# Trial notes on an antibody Fv against a helical PilF surface

The target is the Tfp pilus assembly protein PilF from Mucilaginibacter lappiensis, possibly one domain of it: MFNNDSTTNIQNIKNDVESGQYDYNKGTQQMNSRNFPEAEKHFLEALKYKDHLSKETYVNTLVNLGICCVNQEKPDQAKEYWQQAADLGDKDAANNLKVLNERLKHK
The first template was an antibody Fv, a VH paired with a VL: VH: EVQLVESGGGLVQPGKSLKLSCEASGFLNRNDIMHWVRQAPGRGLESVAYIYVDGSQIKYADAVKGRFTVSRDNAKNLLFLQMNILKSEDTAMYYCARESLLLFYWGQGTMVTVSS VL: DIQMTQSPSSLPASLGDRVTINCQASQDVGKFLNWYQQKPGKAPKLLIYYANNLADGVPSRFSGSGSGRDSSFTISSLESEDIGSYYCQQWKSSLWTFGPGTKLEIK

In silico complex, binder last:
């Protein structure tokens, strides 16, 4: 009887890194712990692989980057990420922009 | 325009169960957070639990862990609080609240009384 | 958990007085702090969000200031309808925590 679970896990991690999925997953884990600076670092790293991410994951990365920015008191950067996601058709990002523009008037 | 309506409160005996519902109107973002907050008569506000609309996170206050379960039906915009093994100290007005970025909405509450 | 304290716990004041309520967090909450008014038998009503922003429909005599661990709430000129309890609330962490409340009464 053989066990190849560790080999399978290594290959799954490698595939996730090369696609940006590893850093996306780490970003969501950090966001779940409300560690927004660390989550932002991981989501930015995932963006380097945008050509390999699914459209859904890419848009979610942008939305989550905006959340990280708001929670770090960086609303202008959040608007930039949410505008990109809204341009790609994300309704949550469009709503987030509306809320920020109405509730926080900066610059 | 956003409204939250709680229901399901009532008088129950210690050790029994009760399920609260909260119906949300309006658009809910996947990153919105739904909260249960309670207030014992004459006391302050105390968080009970929260759940992200997308289901990615659920947390409970220590006083209710293992006894209460929060859940959602996203298709119907419903939030639930299943309360098991109720104790007299769970007697409170239970509020449903929605956190959406800088927006904070509260329902009017449903009263739960745990008494013999 | 982030513990919140408030002072004073009870505040008798005269009409027209300037009223200040202080809130202190056990950890840095940045600007993720709200102020609520609660009338007996009613749900909390949001007055101030994100430390210093006035909620829709709230009179301009209400204001908030501060960030990090120390925040304050001010009524510039007390009116009779301002009687009630006031709570600060942090929303930096996963679970909200509230100050113990300040009961504002007209002398």
């Amino acid at each position: 009887m053989f066990n190849n679970d560790s080999t399978t896990n290594i290959q799954n991690i490698k595939n996730d890194v090369e696609s940006g999925q590893y850093d996306y997953n780490k970003g969501t884990q950090q966001m779940n712990s409300r560690n927004f600076p660390e989550a932002e670092k991981h989501f930015l790293e995932a963006l380097k692989y945008k050509d390999h991410l699914s459209k859904e994951t890419y848009v979610n990365t942008l939305v989550n980057l905006g959340i990280c920015c708001v929670n770090q008191e960086k609303p202008d950067q959040a608007k930039e990420y949410w505008q990109q996601a809204a341009d790609l058709g994300d309704k949550d990002a469009a709503n987030n922009l509306k809320v920020l523009n109405e509730r926080l008037k900066h610059k | 325009e956003v409204q939250l309506v709680e229901s399901g409160g009532g008088l129950v005996q210690p050790g029994k169960s009760l399920k609260l519902s909260c119906e949300a109107s309006g658009f809910l973002n996947r990153n919105d957070i739904m909260h249960w907050v309670r207030q014992a008569p004459g006391r302050g506000l105390e968080s009970v639990a929260y759940i992200y609309v997308d289901g990615s996170q659920i947390k409970y206050a220590d006083a209710v862990k293992g006894r209460f379960t929060v859940s959602r039906d996203n298709a119907k915009n419903l939030l639930f609080l299943q309360m098991n093994i109720l104790k007299s100290e769970d007697t409170a007005m239970y509020y449903c609240a929605r956190e959406s970025l800088l927006l904070f909405y509260w329902g009017q509450g449903t009263m739960v009384t745990v008494s013999s | 958990d982030i513990q919140m304290t408030q002072s004073p716990s009870s505040l008798p004041a005269s009409l027209g007085d300037r009223v200040t309520i202080n809130c202190q967090a056990s950890q840095d909450v940045g600007k993720f702090l709200n102020w609520y008014q609660q009338k007996p038998g009613k749900a909390p009503k949001l007055l101030i969000y994100y430390a210093n922003n006035l909620a829709d429909g709230v009179p301009s005599r209400f204001s908030g200031s501060g960030s990090g661990r120390d925040s304050s709430f001010t009524i510039s000129s007390l009116e009779s309808e301002d009687i009630g309890s006031y709570y600060c609330q942090q929303w930096k962490s996963s679970l909200w925590t509230f100050g113990p409340g300040t009961k504002l009464e007209i002398k």

## The site

Residues are numbered sequentially along each chain. The target surface was mostly helical and rich in asparagine, with a greasy strip (Val63, Ile67, Trp82, Val99) between charged patches: Glu73, Asp90 and Asp92 on the acidic side, Arg34, Lys91 and Arg103 on the basic side. In the first template, VH Arg30 paired with target Asp90 and Asp92, VH Leu101 sat against Trp82, Asn96 and Val99, and VL Trp91 made a backbone hydrogen bond to Arg34.

All structures and outcomes here come from a structure prediction model, not from measurement, and real binding may differ.

## The CDR-H3 tip and CDR-L2

Trial 1 combined VH L102R with VL N53D. VH Leu102, in CDR-H3, only grazed target Arg103, and VL Asn53, in CDR-L2, had no steady target contact. The pair ranked higher than the template and replaced it. VH Arg102 now formed a salt bridge with Glu73 and packed against Asn71, though it also lay near the like-charged Arg103. VL Asp53 sat near Glu73, another like-charged pairing. VL Lys92 gained hydrogen bonds to Asn35 and the backbone of Ser33. The new salt bridge probably helped, but the trial could not divide the credit.

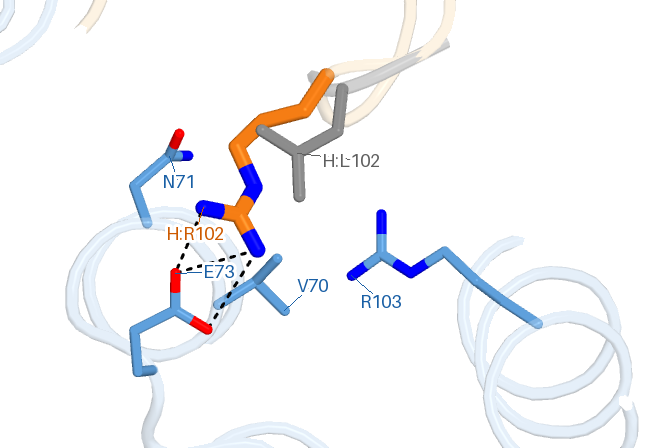
VH L102R, with the old side chain in gray, the new one in orange and target residues Val70, Asn71, Glu73 and Arg103 in blue; the old binder is laid onto the new pose. Here and below, any dashes link polar atoms that lie close in one sampled model; the discussion ignores those that don't recur across predictions.

Trial 2 made VL D53N alone, restoring asparagine beside VH Arg102. The aspartate being replaced had only its uneasy proximity to target Glu73. Computed binding went down sharply, and the template stayed. The model no longer settled on a reliable placement, so there were no new contacts to read. Removing a like charge might have been expected to help; the contacts do not explain why it did not.

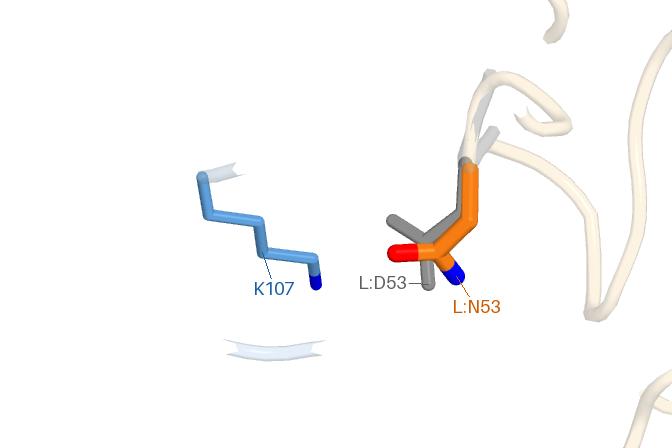
VL D53N, laid onto the template's pose, with target Lys107 drawn.

## CDR-L3, its framework neighbor and CDR-H1

Trial 3 combined VL Y49R with VL W91T. Tyr49, a framework residue, just reached target Lys107. Trp91, in CDR-L3, packed against Arg34 and made a backbone hydrogen bond to it. The double mutant ranked lower and was dropped. Thr91 kept the backbone bond but not the packing, Arg49 came near target Arg103 and Lys107, and VL Lys92 lost its bond to the Ser33 backbone. Placing positive charge beside two basic residues was a likely cost, though the trial did not separate the mutations.

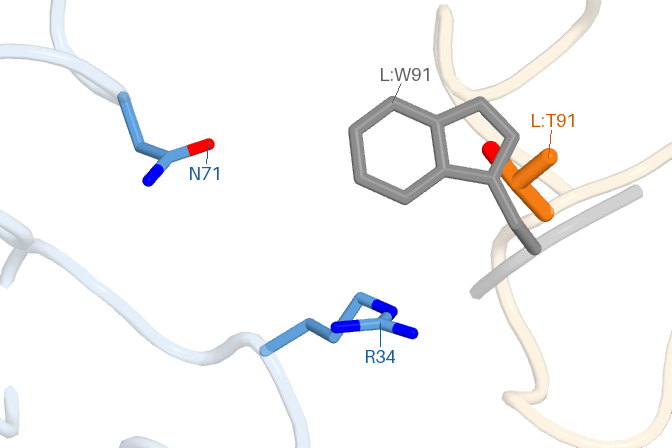
VL W91T, with target residues Arg34 and Asn71.

Trial 4 combined VH R30K with VL W91Y. VH Arg30, in CDR-H1, held Asp90 and Asp92 by salt bridges, hydrogen-bonded to Asn60, and made a backbone hydrogen bond to Asp92. VL Trp91 had the Arg34 contacts just described. Computed binding went down, leaving the template in place. Lys30 retained both salt bridges but lost the hydrogen bonds, while Tyr91 had no steady target contact. VH Leu101 also lost its packing on Val99. Charge alone may not replace arginine's wider polar reach, but the tyrosine could equally have contributed.

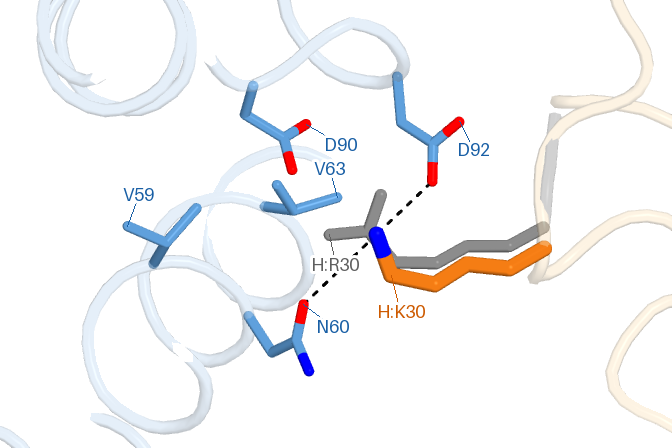
VH R30K, with target residues Val59, Asn60, Val63, Asp90 and Asp92.

Trial 5 combined VH L28P with VL Y49A. Both original residues sat at the edge of the interface: Leu28, in CDR-H1, brushed Asp92, and Tyr49 brushed Lys107. The variant ranked far lower and was not carried forward. No dependable pose emerged. Both replacements were smaller, but contacts this slight do not account for so large a fall.

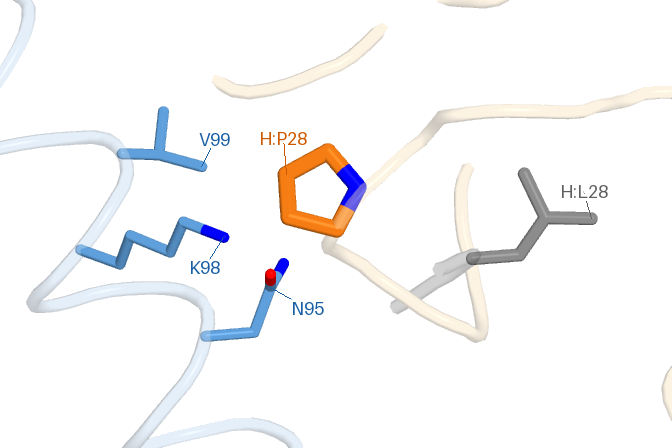
VH L28P, laid onto the template's pose, with target residues Asn95, Lys98 and Val99.

## CDR-H2 and the end of CDR-L3

Trial 6 made a single mutation, VH D54S, in CDR-H2. Asp54 had no steady contact with the target. The variant ranked higher and became the template. Ser54 made no steady contact either, so the gain cannot be read from the interface. The mutation removed a negative charge, but how that helped remains open.

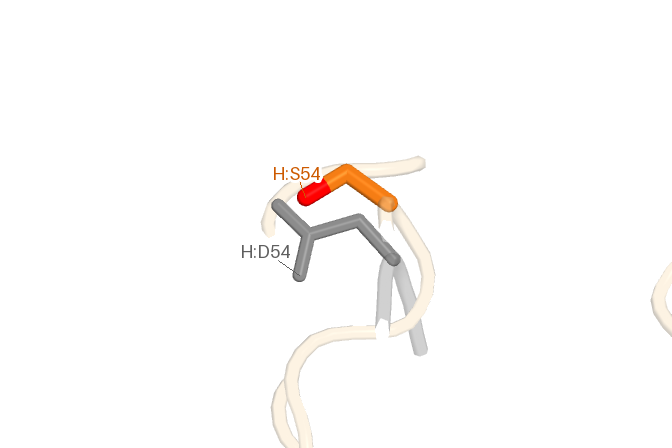
VH D54S, with no target residue close enough to be drawn.

Trial 7 tested VL S94Q alone. The Ser94 side chain hydrogen-bonded to Asn32, through both its backbone and its side chain, and to Arg34. The ranking was essentially level, so the template was kept. Gln94 held only the bond to the Asn32 backbone. That surviving polar contact may have been enough to offset the others.

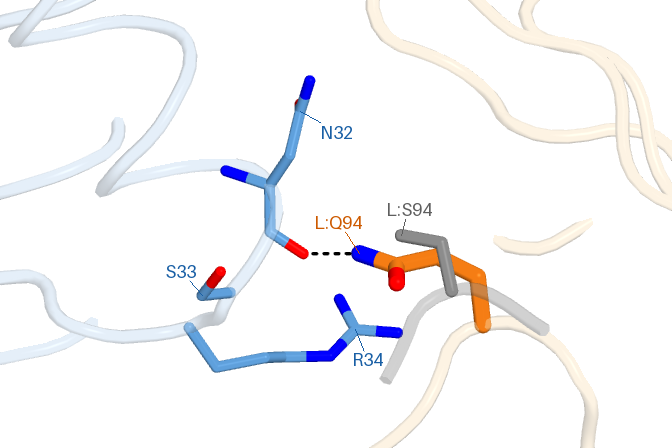
VL S94Q, with target residues Asn32, Ser33 and Arg34.

## CDR-H1 and the CDR-H3 tip

Trial 8 combined VH L28T with VH N31F, both in CDR-H1. Leu28 lightly touched Asp92; Asn31 hydrogen-bonded to Asn64 and packed against Ile67. Computed binding fell steeply, and neither mutation was kept. With no trustworthy pose, the trial could not show which change did the damage.

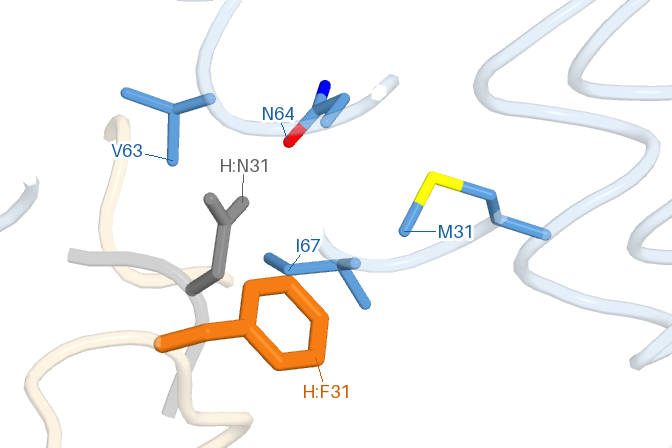
VH N31F, with target residues Met31, Val63, Asn64 and Ile67.

Trial 9 combined VH R30L with VH L103R. Arg30 still held its salt bridges to Asp90 and Asp92 and its bonds to Asn60 and Asp92, while Leu103, in CDR-H3, packed against target Arg103. This pair ranked far below the template, which stood. The predicted placement was lost. The likely reason is charge: leucine cannot pair with the two aspartates, and the new arginine would meet a target arginine.

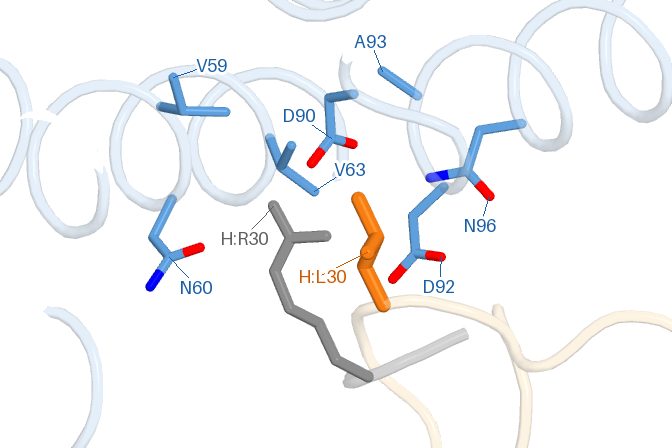
VH R30L, laid onto the template's pose, with target residues Val59, Asn60, Val63, Asp90, Asp92, Ala93 and Asn96.

Trial 10 combined VH F27W with VH R102D. Phe27, in CDR-H1, packed against Lys91, Asp92 and Asn95; Arg102 packed on Asn71 and paired with Glu73. The result ranked lower, and the template was unchanged. Trp27 kept its packing on Lys91 and Asn95 and hydrogen-bonded to Asp92. Asp102 switched its salt bridge to target Arg103. VH Leu101 gained packing on Ile67 but lost its backbone bond to Arg103, while VL Tyr50 gained a bond to Asn71. An acidic residue could not replace the pairing with Glu73, which may explain part of the loss.

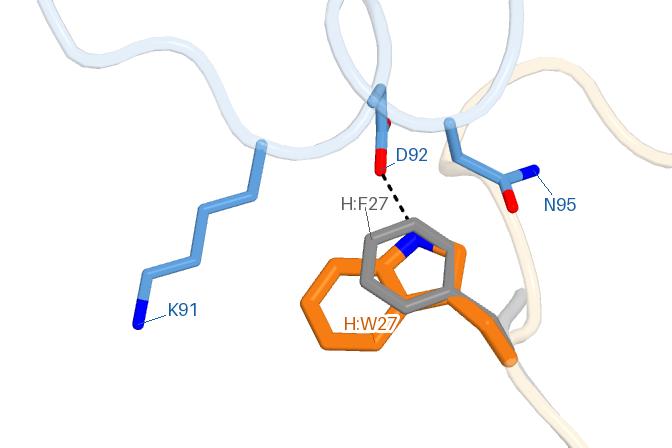
VH F27W, with target residues Lys91, Asp92 and Asn95.

Trial 11 combined VH R30Y with VH R102H. The two arginines served the acidic patches, Arg30 at Asp90 and Asp92, Arg102 at Glu73. Computed binding went down by a wide margin, and both arginines stayed in the template. Tyr30 packed on Met31 and Asn64 instead, and His102 scarcely met Asn32. Bonds from VH Tyr52 to Asn32 and from VL Lys92 to the Ser33 backbone also disappeared, as did Phe27's packing on Asn95. Losing both sets of salt bridges is the plainest explanation.

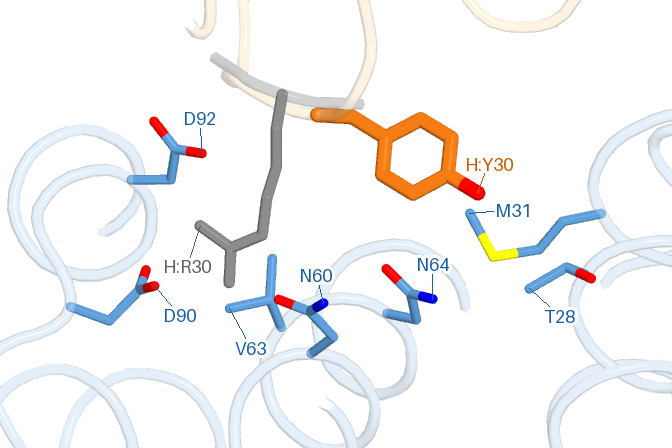
VH R30Y, with target residues Thr28, Met31, Asn60, Val63, Asn64, Asp90 and Asp92.

## CDR-H1 together with CDR-L3

Trial 12 paired VH N31F with VL W91Y. Asn31 had its hydrogen bond to Asn64 and packing on Ile67; Trp91 had its backbone bond to Arg34 and packing on the same residue. The combination ranked higher, and both mutations entered the template. Phe31 packed across Asn60, Val63, Asn64 and Ile67, while Tyr91 kept only the backbone bond. Some contacts disappeared: VH Asn29's bond to Asn95, and the packing of VH Arg30 on Asp92 and VL Lys92 on Arg34. A larger, greasier side chain beside Val63 and Ile67 probably helped, but the share due to Tyr91 is unknown.

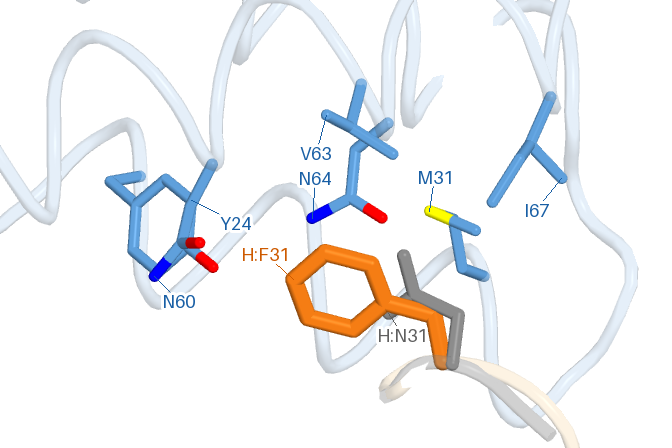
VH N31F, with target residues Tyr24, Met31, Asn60, Val63, Asn64 and Ile67.

## CDR-H2, CDR-H3 and the light chain

Trial 13 combined VH Q57H with VL W96E. Gln57, in CDR-H2, hydrogen-bonded to and packed on Asn32; Trp96, in CDR-L3, just touched Arg34. The variant ranked lower and was set aside. His57 preserved both contacts, and Glu96 formed a salt bridge with Arg34. New packing appeared from VH Leu101 on Val99, VL Tyr50 on Glu73 and VL Tyr91 on Arg34. However, VL Lys92 lost its bond to the Ser33 backbone, and VL Ser94 lost both bonds to Asn32. The new salt bridge may not have repaid those polar losses.

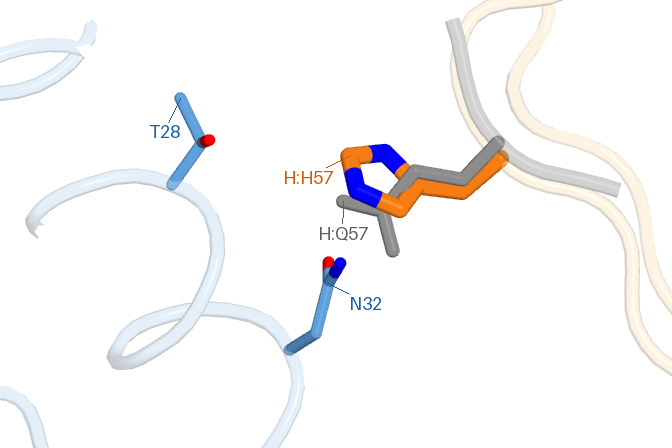
VH Q57H, with target residues Thr28 and Asn32.

Trial 14 combined VH L101P with VL Y50V. Leu101, in CDR-H3, packed on Ile67 and Trp82 and made a backbone hydrogen bond to Arg103; Tyr50, in CDR-L2, only skimmed Glu73. Computed binding dropped heavily, so the template remained. No credible pose was returned. Both replacements were smaller, and reduced filling of the greasy strip by residue 101 is a reasonable suspicion.

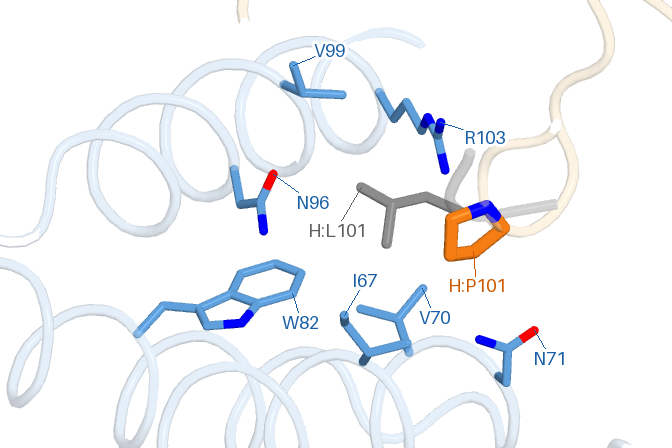
VH L101P, laid onto the template's pose, with target residues Ile67, Val70, Asn71, Trp82, Asn96, Val99 and Arg103.

Trial 15 made VL Y91T alone. Tyr91 contributed a backbone hydrogen bond to Arg34. The mutant ranked lower, and tyrosine was retained. Thr91 made the same backbone bond, so the listed contacts do not explain the drop. Threonine's smaller, non-aromatic side chain may have suited the surrounding loop less well.

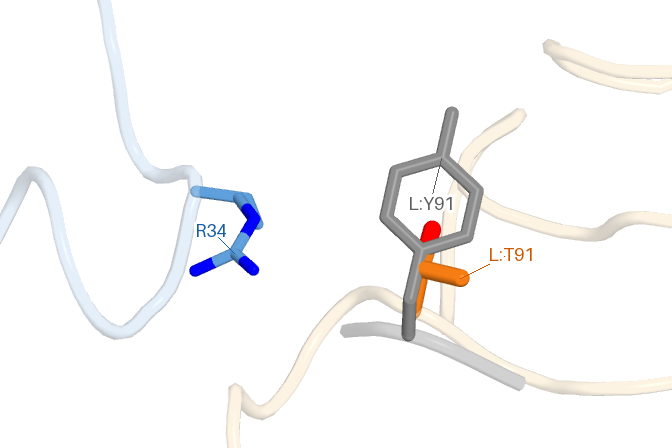
VL Y91T, with target residue Arg34.

The overall best was therefore the template from trial 12, carrying VH N31F/D54S/L102R and VL N53D/W91Y, and it ranked far above the starting design: VH: EVQLVESGGGLVQPGKSLKLSCEASGFLNRFDIMHWVRQAPGRGLESVAYIYVSGSQIKYADAVKGRFTVSRDNAKNLLFLQMNILKSEDTAMYYCARESLRLFYWGQGTMVTVSS VL: DIQMTQSPSSLPASLGDRVTINCQASQDVGKFLNWYQQKPGKAPKLLIYYANDLADGVPSRFSGSGSGRDSSFTISSLESEDIGSYYCQQYKSSLWTFGPGTKLEIK

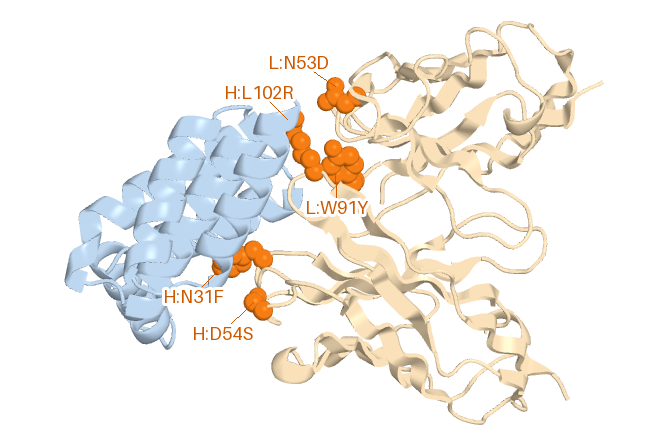
The whole final complex, with the target in pale blue, the binder in pale orange and the side chains that differ from the start as orange spheres.

## What this target wants from a binder

The predictions favor arginine at VH 30, facing Asp90, Asp92 and Asn60. Lysine, leucine and tyrosine all ranked lower there, though always alongside another mutation. They also favor arginine at VH 102, where it can pair with Glu73; aspartate and histidine did worse, again in combinations. VL Asp53 belongs with that arginine: reverting it alone was very costly, for reasons the contacts do not show.

Between the charged patches, the surface appears to want greasy bulk. Leucine at VH 101 met Ile67 and Trp82, and phenylalanine at VH 31 covered Val63 and Ile67. Yet Phe31 succeeded beside VL Tyr91 and failed beside VH Thr28, so its value may depend on context. Leucine at VH 28 is the cautious choice, since both pairs that replaced it fell far.

At VL 91, tyrosine was favored over threonine in a direct comparison; its ranking against tryptophan was never isolated. Small polar contacts from VL Lys92 and Ser94 to the Asn32–Asn35 stretch seem worth protecting, although glutamine at VL 94 was tolerated. At VH 54, serine was favored over aspartate without touching the target.

The main things to avoid are added positive charge near target Arg103 and Lys107, loss of the arginines facing the acidic patches, and proline at VH 101. The first and last of these were tested only in combinations, so they remain cautions, not settled rules.